Shaping a nanobody against a Peribacillus DUF1659 protein

The target is a DUF1659 domain-containing protein from Peribacillus. The site combines a largely hydrophobic stretch of helix, the loop that follows it and neighboring strands, with lysines providing positive charge.

Target sequence: MANQTLITSSLQYSVQAGLNDKNEPIFKKKTLPNVKPAATPDQLQQTAQALAGLGKFPLADVTREDVQSINA

Starting nanobody sequence: QVQLQESGGGLVEAGGSLRLSCLGSGLNDRTGARGWFRQAPGKEREFVASIIWAFDDINYADSVKGRFTISRDNAKNTVYLQMSSLKPEDTAVYYCAGLDRNLRAVWGQGTQVTVSS

Predicted structure:
Amino acid sequence: MANQTLITSSLQYSVQAGLNDKNEPIFKKKTLPNVKPAATPDQLQQTAQALAGLGKFPLADVTREDVQSINA
Amino acid sequence: QVQLQESGGGLVEAGGSLRLSCLGSGLNDRTGARGWFRQAPGKEREFVASIIWAFDDINYADSVKGRFTISRDNAKNTVYLQMSSLKPEDTAVYYCAGLDRNLRAVWGQGTQVTVSS
């Protein structure tokens, strides 16, 4: 009987660092490792907003990356 | 309890240097972030520099690049802003900001920097 085990969880967010020569947005990605498995979407969004708010550029995207083991 | 205390402000001649200090306690050590902001009379508070040491992220406002350096002393829970080649337009109250354990912004009381011509 197979099961699933969380290995790692990371919060990723991007900030918009202006426009390039073609007037297209430049995004810079930031990764905060080892987020709590029980973190809610609201908590993850708040974390990204807080970190971006202390920085130079406005927050753009927020994502969560999980790596899980699928065990037999 | 989170506490931020700025120091090192004062009156300095144009072209001079100052080092501001931001001593913090009770901050979110995991995300670890400090920012410097400034506000001149009649103007909006503006970003100056930031450091997020969880991923070695340092940024400066364009107006201070090459003149200001942000750094951190982990052993003393202190972030510094080394200001060089100061100009009268750098005159402002400088605020340190950080994050508490609930990821809310915490601000110091500010330190006045006055650059005379």

Every structure and binding effect here is computed rather than measured. Numbering runs sequentially along each chain, not by an antibody scheme.

Initially, binder T31, F37, L99 and L103 rest on the target helix, F55 lies across the strands, and D57 and D62 form salt bridges with target K30 and K56, respectively. Mutations always belong to the binder, and each candidate is built from and compared with the template, the best design so far.

Binder F55 packs against target Y13, K30, T31 and L32, while A54 and A97 graze target L32 and L54, respectively. What is the expected binding outcome of A54I+F55A+A97Y? Probably diminished binding. No reliable pose emerges. Losing the aromatic ring over the strands is a plausible cause, though the mutations are not tested separately.

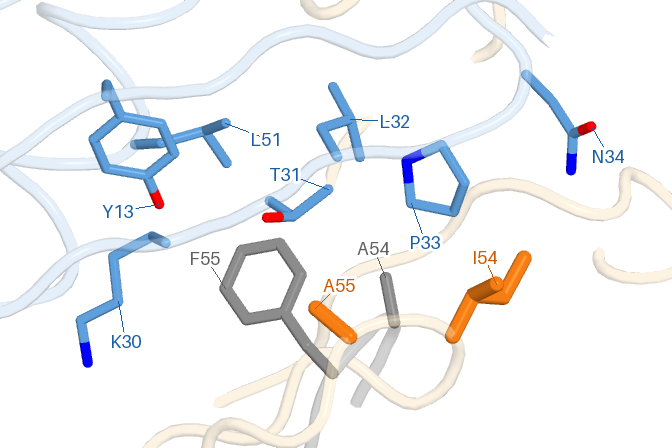
F55A and A54I near target Y13, K30, T31 and L32, with old side chains gray, new ones orange and target residues blue. These views use one predicted model apiece and draw its polar contacts as dashes; the text follows the consensus of the predictions, so the two can differ.

Binder I52 lightly touches target Y13 and L51, and G98 just reaches target L54. Is I52L+G98V predicted to bind worse than the template? Yes, it is worse. The candidate cannot be placed with confidence. Valine may crowd a space that suits glycine, or leucine's different branching may fit poorly.

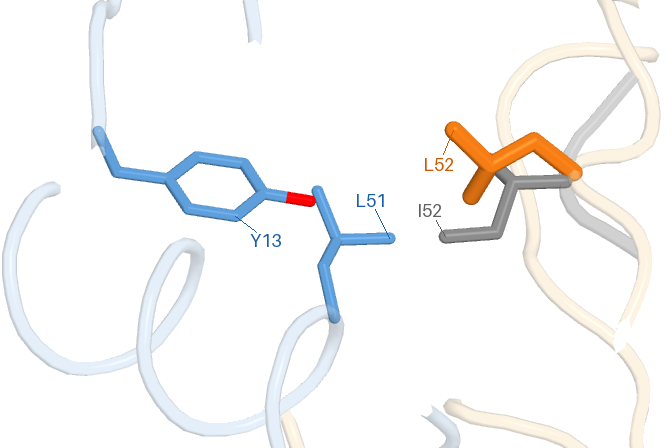
I52L beside target Y13 and L51.

In S50F+F55D+L103M, the original serine brushes target L54 and G55, the phenylalanine covers the strands, and the leucine rests on target T47. Does this candidate at least match the template? No, its predicted binding falls short. Its pose is uncertain, but a charged aspartate seems a poor replacement for a ring lying on nonpolar surface.

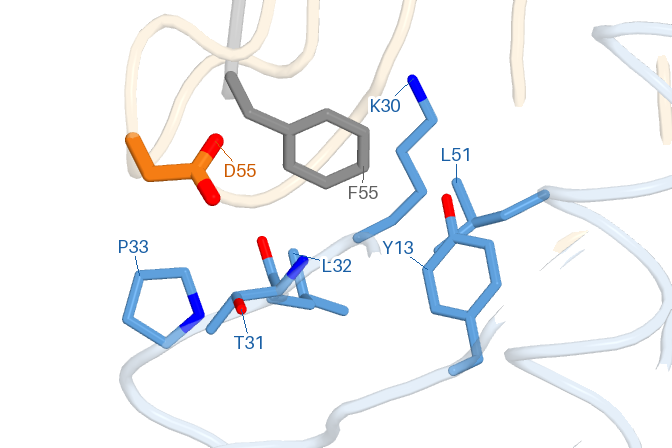
F55D facing target Y13, K30, T31 and L32.

Binder D57 both packs and pairs its charge with target K30, while I52 skims target Y13 and L51. How is predicted binding affected by I52L+D57P? Negatively. There is no dependable model of the contacts, but proline cannot keep the salt bridge and may also distort the CDR2 backbone.

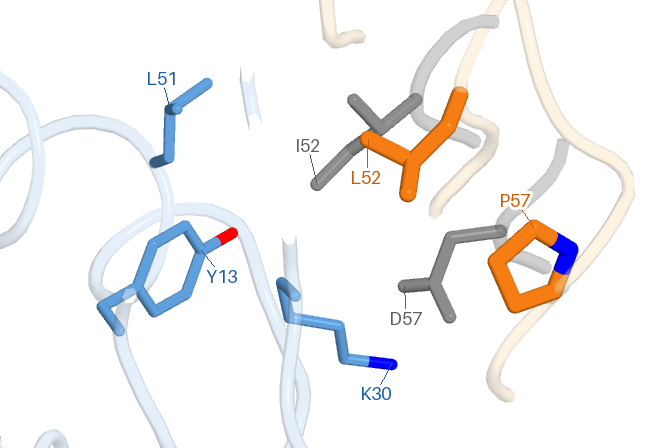
I52L and D57P with target Y13, K30 and L51.

D57Y alone replaces that same partner of target K30. How does predicted affinity change? It falls. No convincing pose is found, but this single mutation suggests that an acid serves the lysine better than an aromatic ring does.

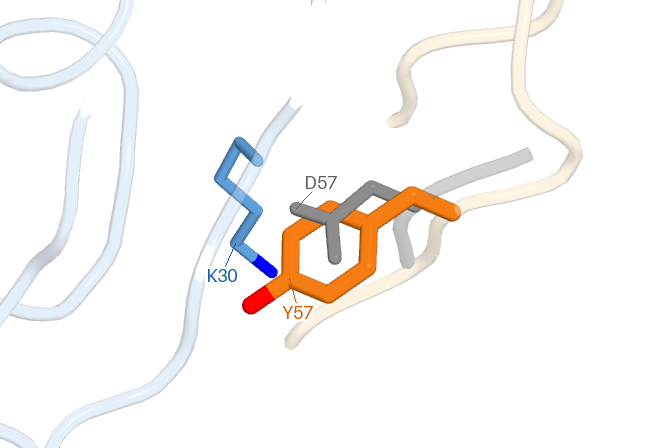
D57Y next to target K30.

Binder R34 and A105 make no lasting target contact, and I52 only grazes target Y13 and L51. What is the expected outcome of R34I+I52Y+A105I? Probably greatly improved binding, and this candidate becomes the template. Y52 hydrogen-bonds to the backbone of target L51 and G55 and packs against L51 and L54. I105 covers target G53 and L54, and I34 brushes that same leucine. Binder R30 loses its packing on target L32 and its bond to the P33 backbone. Enclosing the helix end with nonpolar groups while bonding to its backbone likely outweighs those losses, although no single mutation can take the credit.

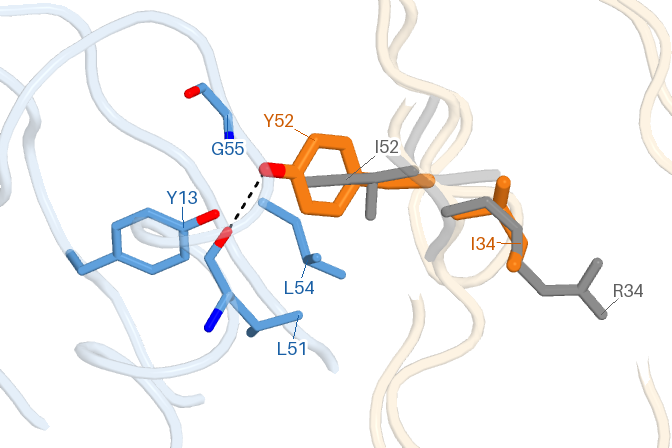
I52Y and R34I with target Y13, L51, L54 and G55.

Binder I34 and A97 each lightly touch target L54. Is I34T+A97F predicted to bind worse than the new template? Yes, much worse. The model settles on no clear pose. Threonine may weaken the nonpolar surroundings of the leucine, and phenylalanine may overfill the space.

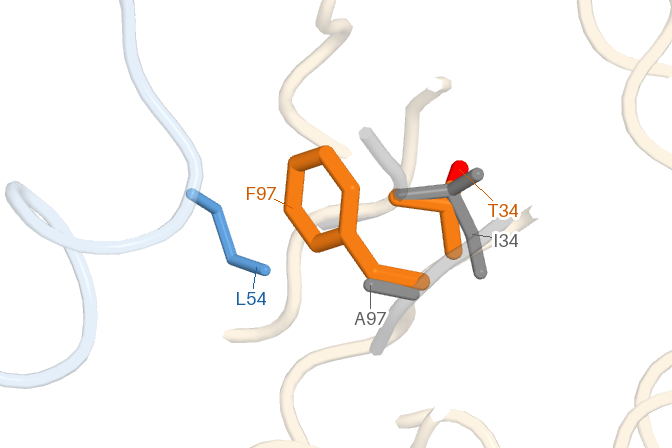
A97F and I34T around target L54.

S50R+F55N+I105T replaces a serine skimming target L54 and G55, the ring on the strands, and the isoleucine over target G53 and L54. Does it clear the bar set by the template? No, it is predicted to fall far short. Its contacts are unresolved, but it plausibly sacrifices hydrophobic packing on both strands and helix while adding a bulky charge.

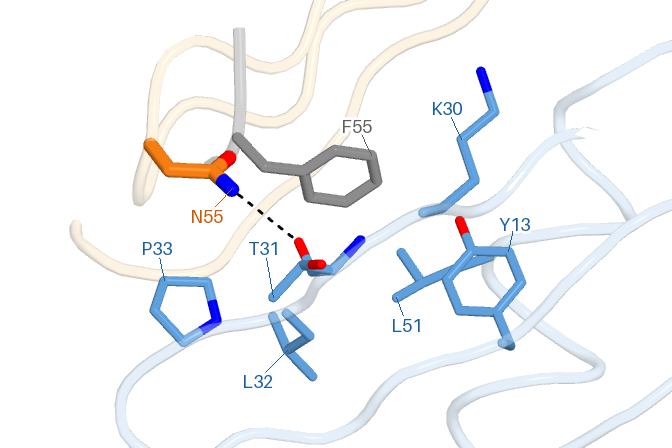
F55N against target Y13, K30, T31 and L32.

Binder R30 bonds to the backbone of target N34, S50 brushes target L54 and G55, and L103 now packs against target Q46, T47 and A50. How does R30L+S50G+L103Y affect modelled binding? Very negatively. No trustworthy pose results, so contacts cannot assign the blame. Leucine cannot make arginine's side-chain hydrogen bonds, and glycine may loosen the base of CDR2.

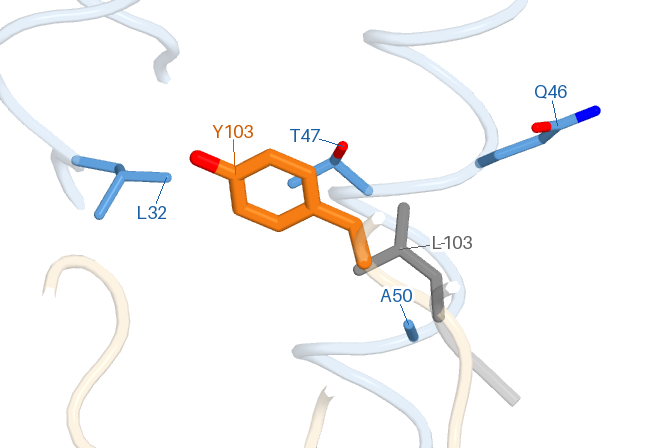
L103Y near target L32, Q46, T47 and A50.

L103Y by itself changes the leucine lying on target Q46, T47 and A50. What happens to predicted affinity? It rises, and the mutation joins the template. Y103 packs against target T47 and L32, so its longer side chain probably helps by spanning helix and strand. Elsewhere, binder R30 regains its bond to target P33, and Y52 and N59 gain packing on target G55 and K56, respectively. Binder F55 stops packing on target L32, as does D57 on target K30. The previous candidate's loss therefore seems to involve R30L, S50G or their interplay with the tyrosine.

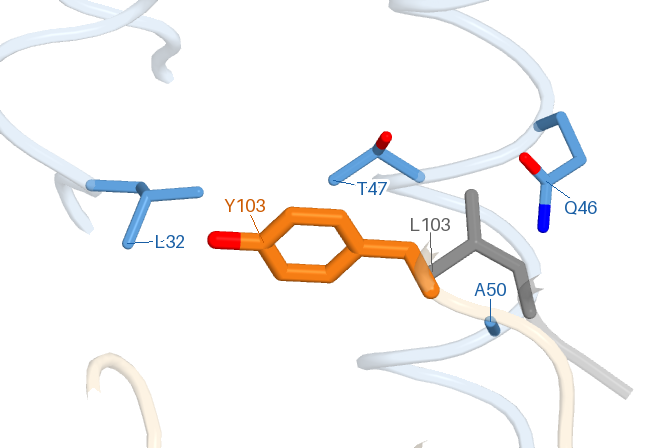
L103Y with target L32, Q46, T47 and A50.

Binder T31 sits against target L51, while A97 and R104 just reach target L54 and Q46, respectively. What outcome is expected from T31F+A97I+R104I? Probably sharply diminished binding. The binding geometry is uncertain, but larger side chains at binder positions 31 and 97 could hold the helix away.

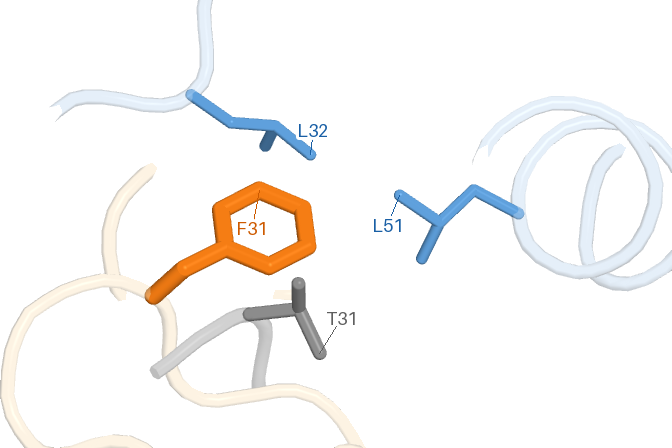
T31F beside target L32 and L51.

Binder Y52 bonds to the backbone of target L51 and G55 and packs around the helix end, while L99 covers target A50, L51 and L54. Is Y52I+L99I a weaker binder than the template? Yes, it is predicted to be weaker. I99 keeps the same partners, but I52 loses the hydrogen bonds and only grazes target L51, and Y103 leaves target L32. New contacts from binder S50, F55 and N102 apparently do not compensate. Removing the tyrosine is the likelier cause, although it is not isolated.

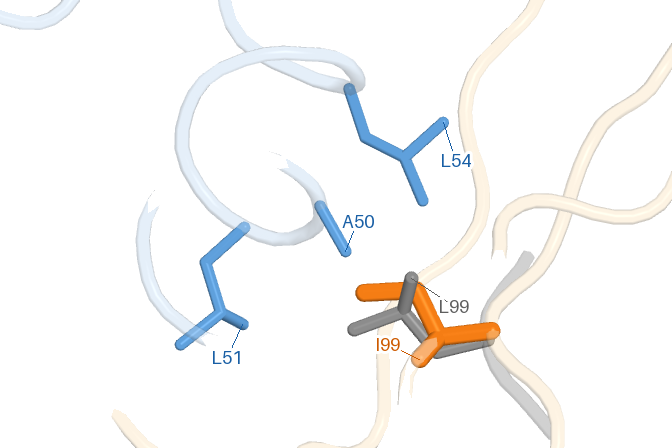
L99I against target A50, L51 and L54.

Binder A33 makes only glancing contact with target L54. Is A33Y at least as good as the template? No, its predicted binding falls far short. No pose is well supported. The light contact probably marks a tight space with room for a methyl group but not a ring.

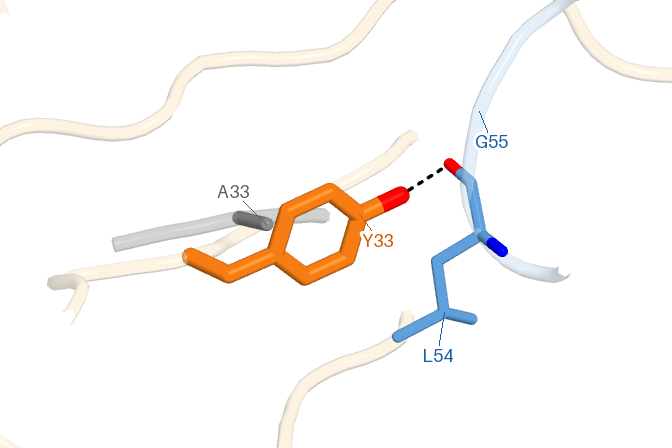
A33Y near target L54 and G55.

Neither binder W53 nor A54 holds a steady target contact in this template. How is computed binding affected by W53E+A54I? Positively, and both mutations are carried forward. E53 still has no steady partner, and I54 merely brushes target L32 and P33. Binder F55 gains packing on target T31, while R30 loses its bond to target N34. These small shifts do not clearly explain the gain.

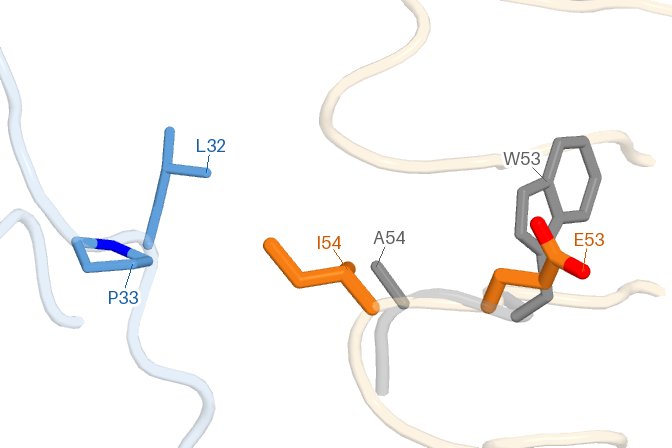
A54I and W53E with target L32 and P33.

Binder G35 grazes target L54, and F55 lies on target Y13, K30 and T31. How does predicted affinity respond to G35L+F55Y? It falls steeply. With no reliable pose, the cause stays open: leucine may obstruct target L54, or the added hydroxyl may fit poorly against the strands.

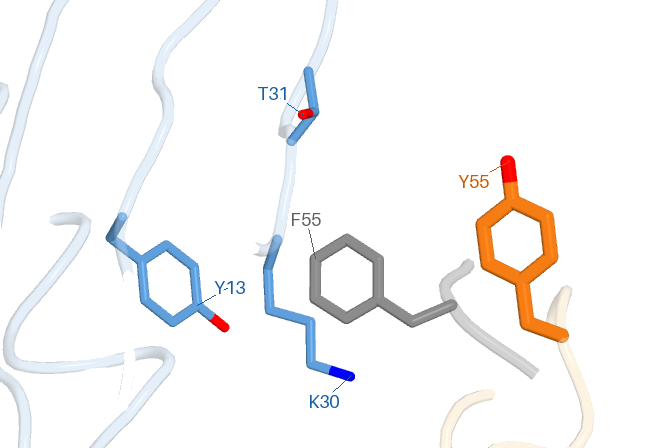
F55Y facing target Y13, K30 and T31.

Binder S50 skims target L54, G55 and K56, and N59 packs along that lysine. What is the expected outcome of S50N+N59F? Probably diminished binding. N50 gains a hydrogen bond to the backbone of target L54, but F59 finds no steady partner. Binder Y60 loses its backbone bond to target K56, and Y52 its packing on target G55. A looser hold on this loop likely costs more than is gained by separating the like charges of binder K65 and target K56.

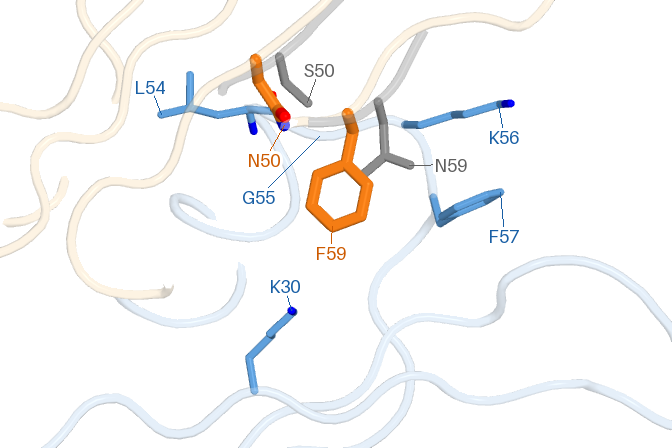
S50N and N59F near target L54, G55, K56 and F57.

Binder G35 just reaches target L54, while I105 covers target A50, G53 and L54. Is G35R+I105F predicted to bind worse than the template? Yes, far worse. R35 bonds to the backbone of target G53 and G55 and packs against L54, and F105 keeps the isoleucine's partners, but binder F37 loses its contact with target L54. Burying a large charged group and displacing that ring may cost more than the new bonds return.

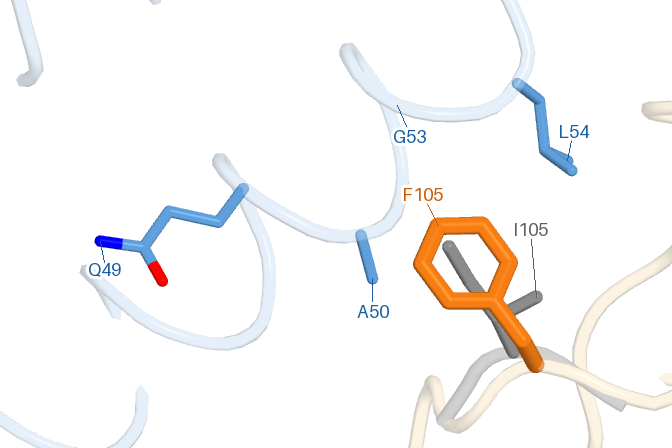
I105F with target Q49, A50, G53 and L54.

S50T+Y52E+L99H changes the serine skimming target L54 to K56, the tyrosine bonded to target L51 and G55, and the leucine on target A50, L51 and L54. Does it meet the template's standard? No, its predicted binding falls short. T50 bonds to the backbone of target L54, E52 forms a salt bridge with target K30, and H99 keeps its packing while bonding to the backbone of target A50. However, the contacts of Y52 vanish, and Y103 loses its backbone bond to target Q46. The new polar contacts probably cannot repay the loss of nonpolar cover on the helix.

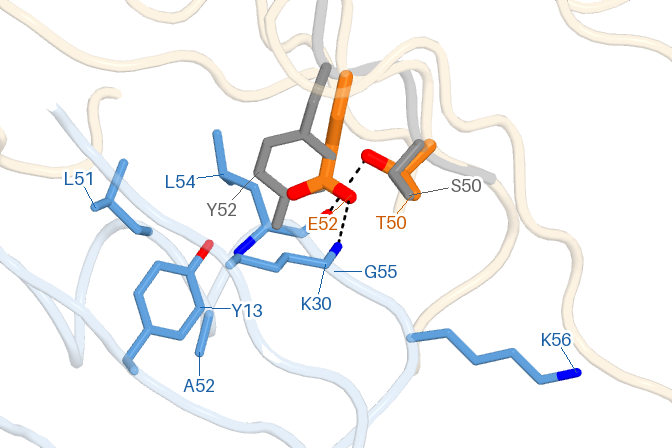
Y52E and S50T among target K30, L51, L54, G55 and K56.

The best design overall carries R34I+I52Y+W53E+A54I+L103Y+A105I. It has a confidently modelled interface and is predicted to bind far better than the starting nanobody.

Final sequence: QVQLQESGGGLVEAGGSLRLSCLGSGLNDRTGAIGWFRQAPGKEREFVASIYEIFDDINYADSVKGRFTISRDNAKNTVYLQMSSLKPEDTAVYYCAGLDRNYRIVWGQGTQVTVSS

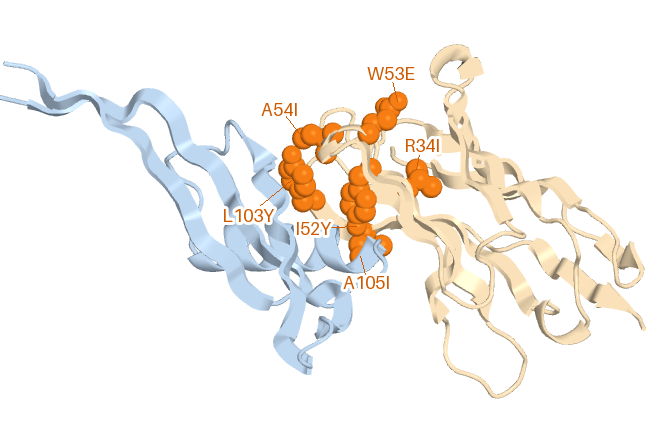
The whole final complex, with the target pale blue, the binder pale orange and side chains that differ from the start as orange spheres.

The predictions favor a hydrophobic enclosure around target A50, L51 and L54, built from binder F37, Y52, L99 and I105, with T31 and I34 alongside. Tyrosine appears to suit binder position 52 by combining packing with hydrogen bonds to the target backbone, and position 103 by reaching from target T47 to L32. Around this core, they favor phenylalanine at binder position 55 on the strands and aspartate at 57 opposite target K30, with binder F47, N59, Y60 and D62 holding target K56.

They disfavor bulk at binder A33 and probably at G35 and A97, although those two change only alongside other mutations. All three lie close to target L54 and seem best left small. Candidates that replace binder F55, D57 or S50 also fare worse in the predictions, as do those that gain hydrogen bonds or salt bridges at the expense of nonpolar packing on the helix.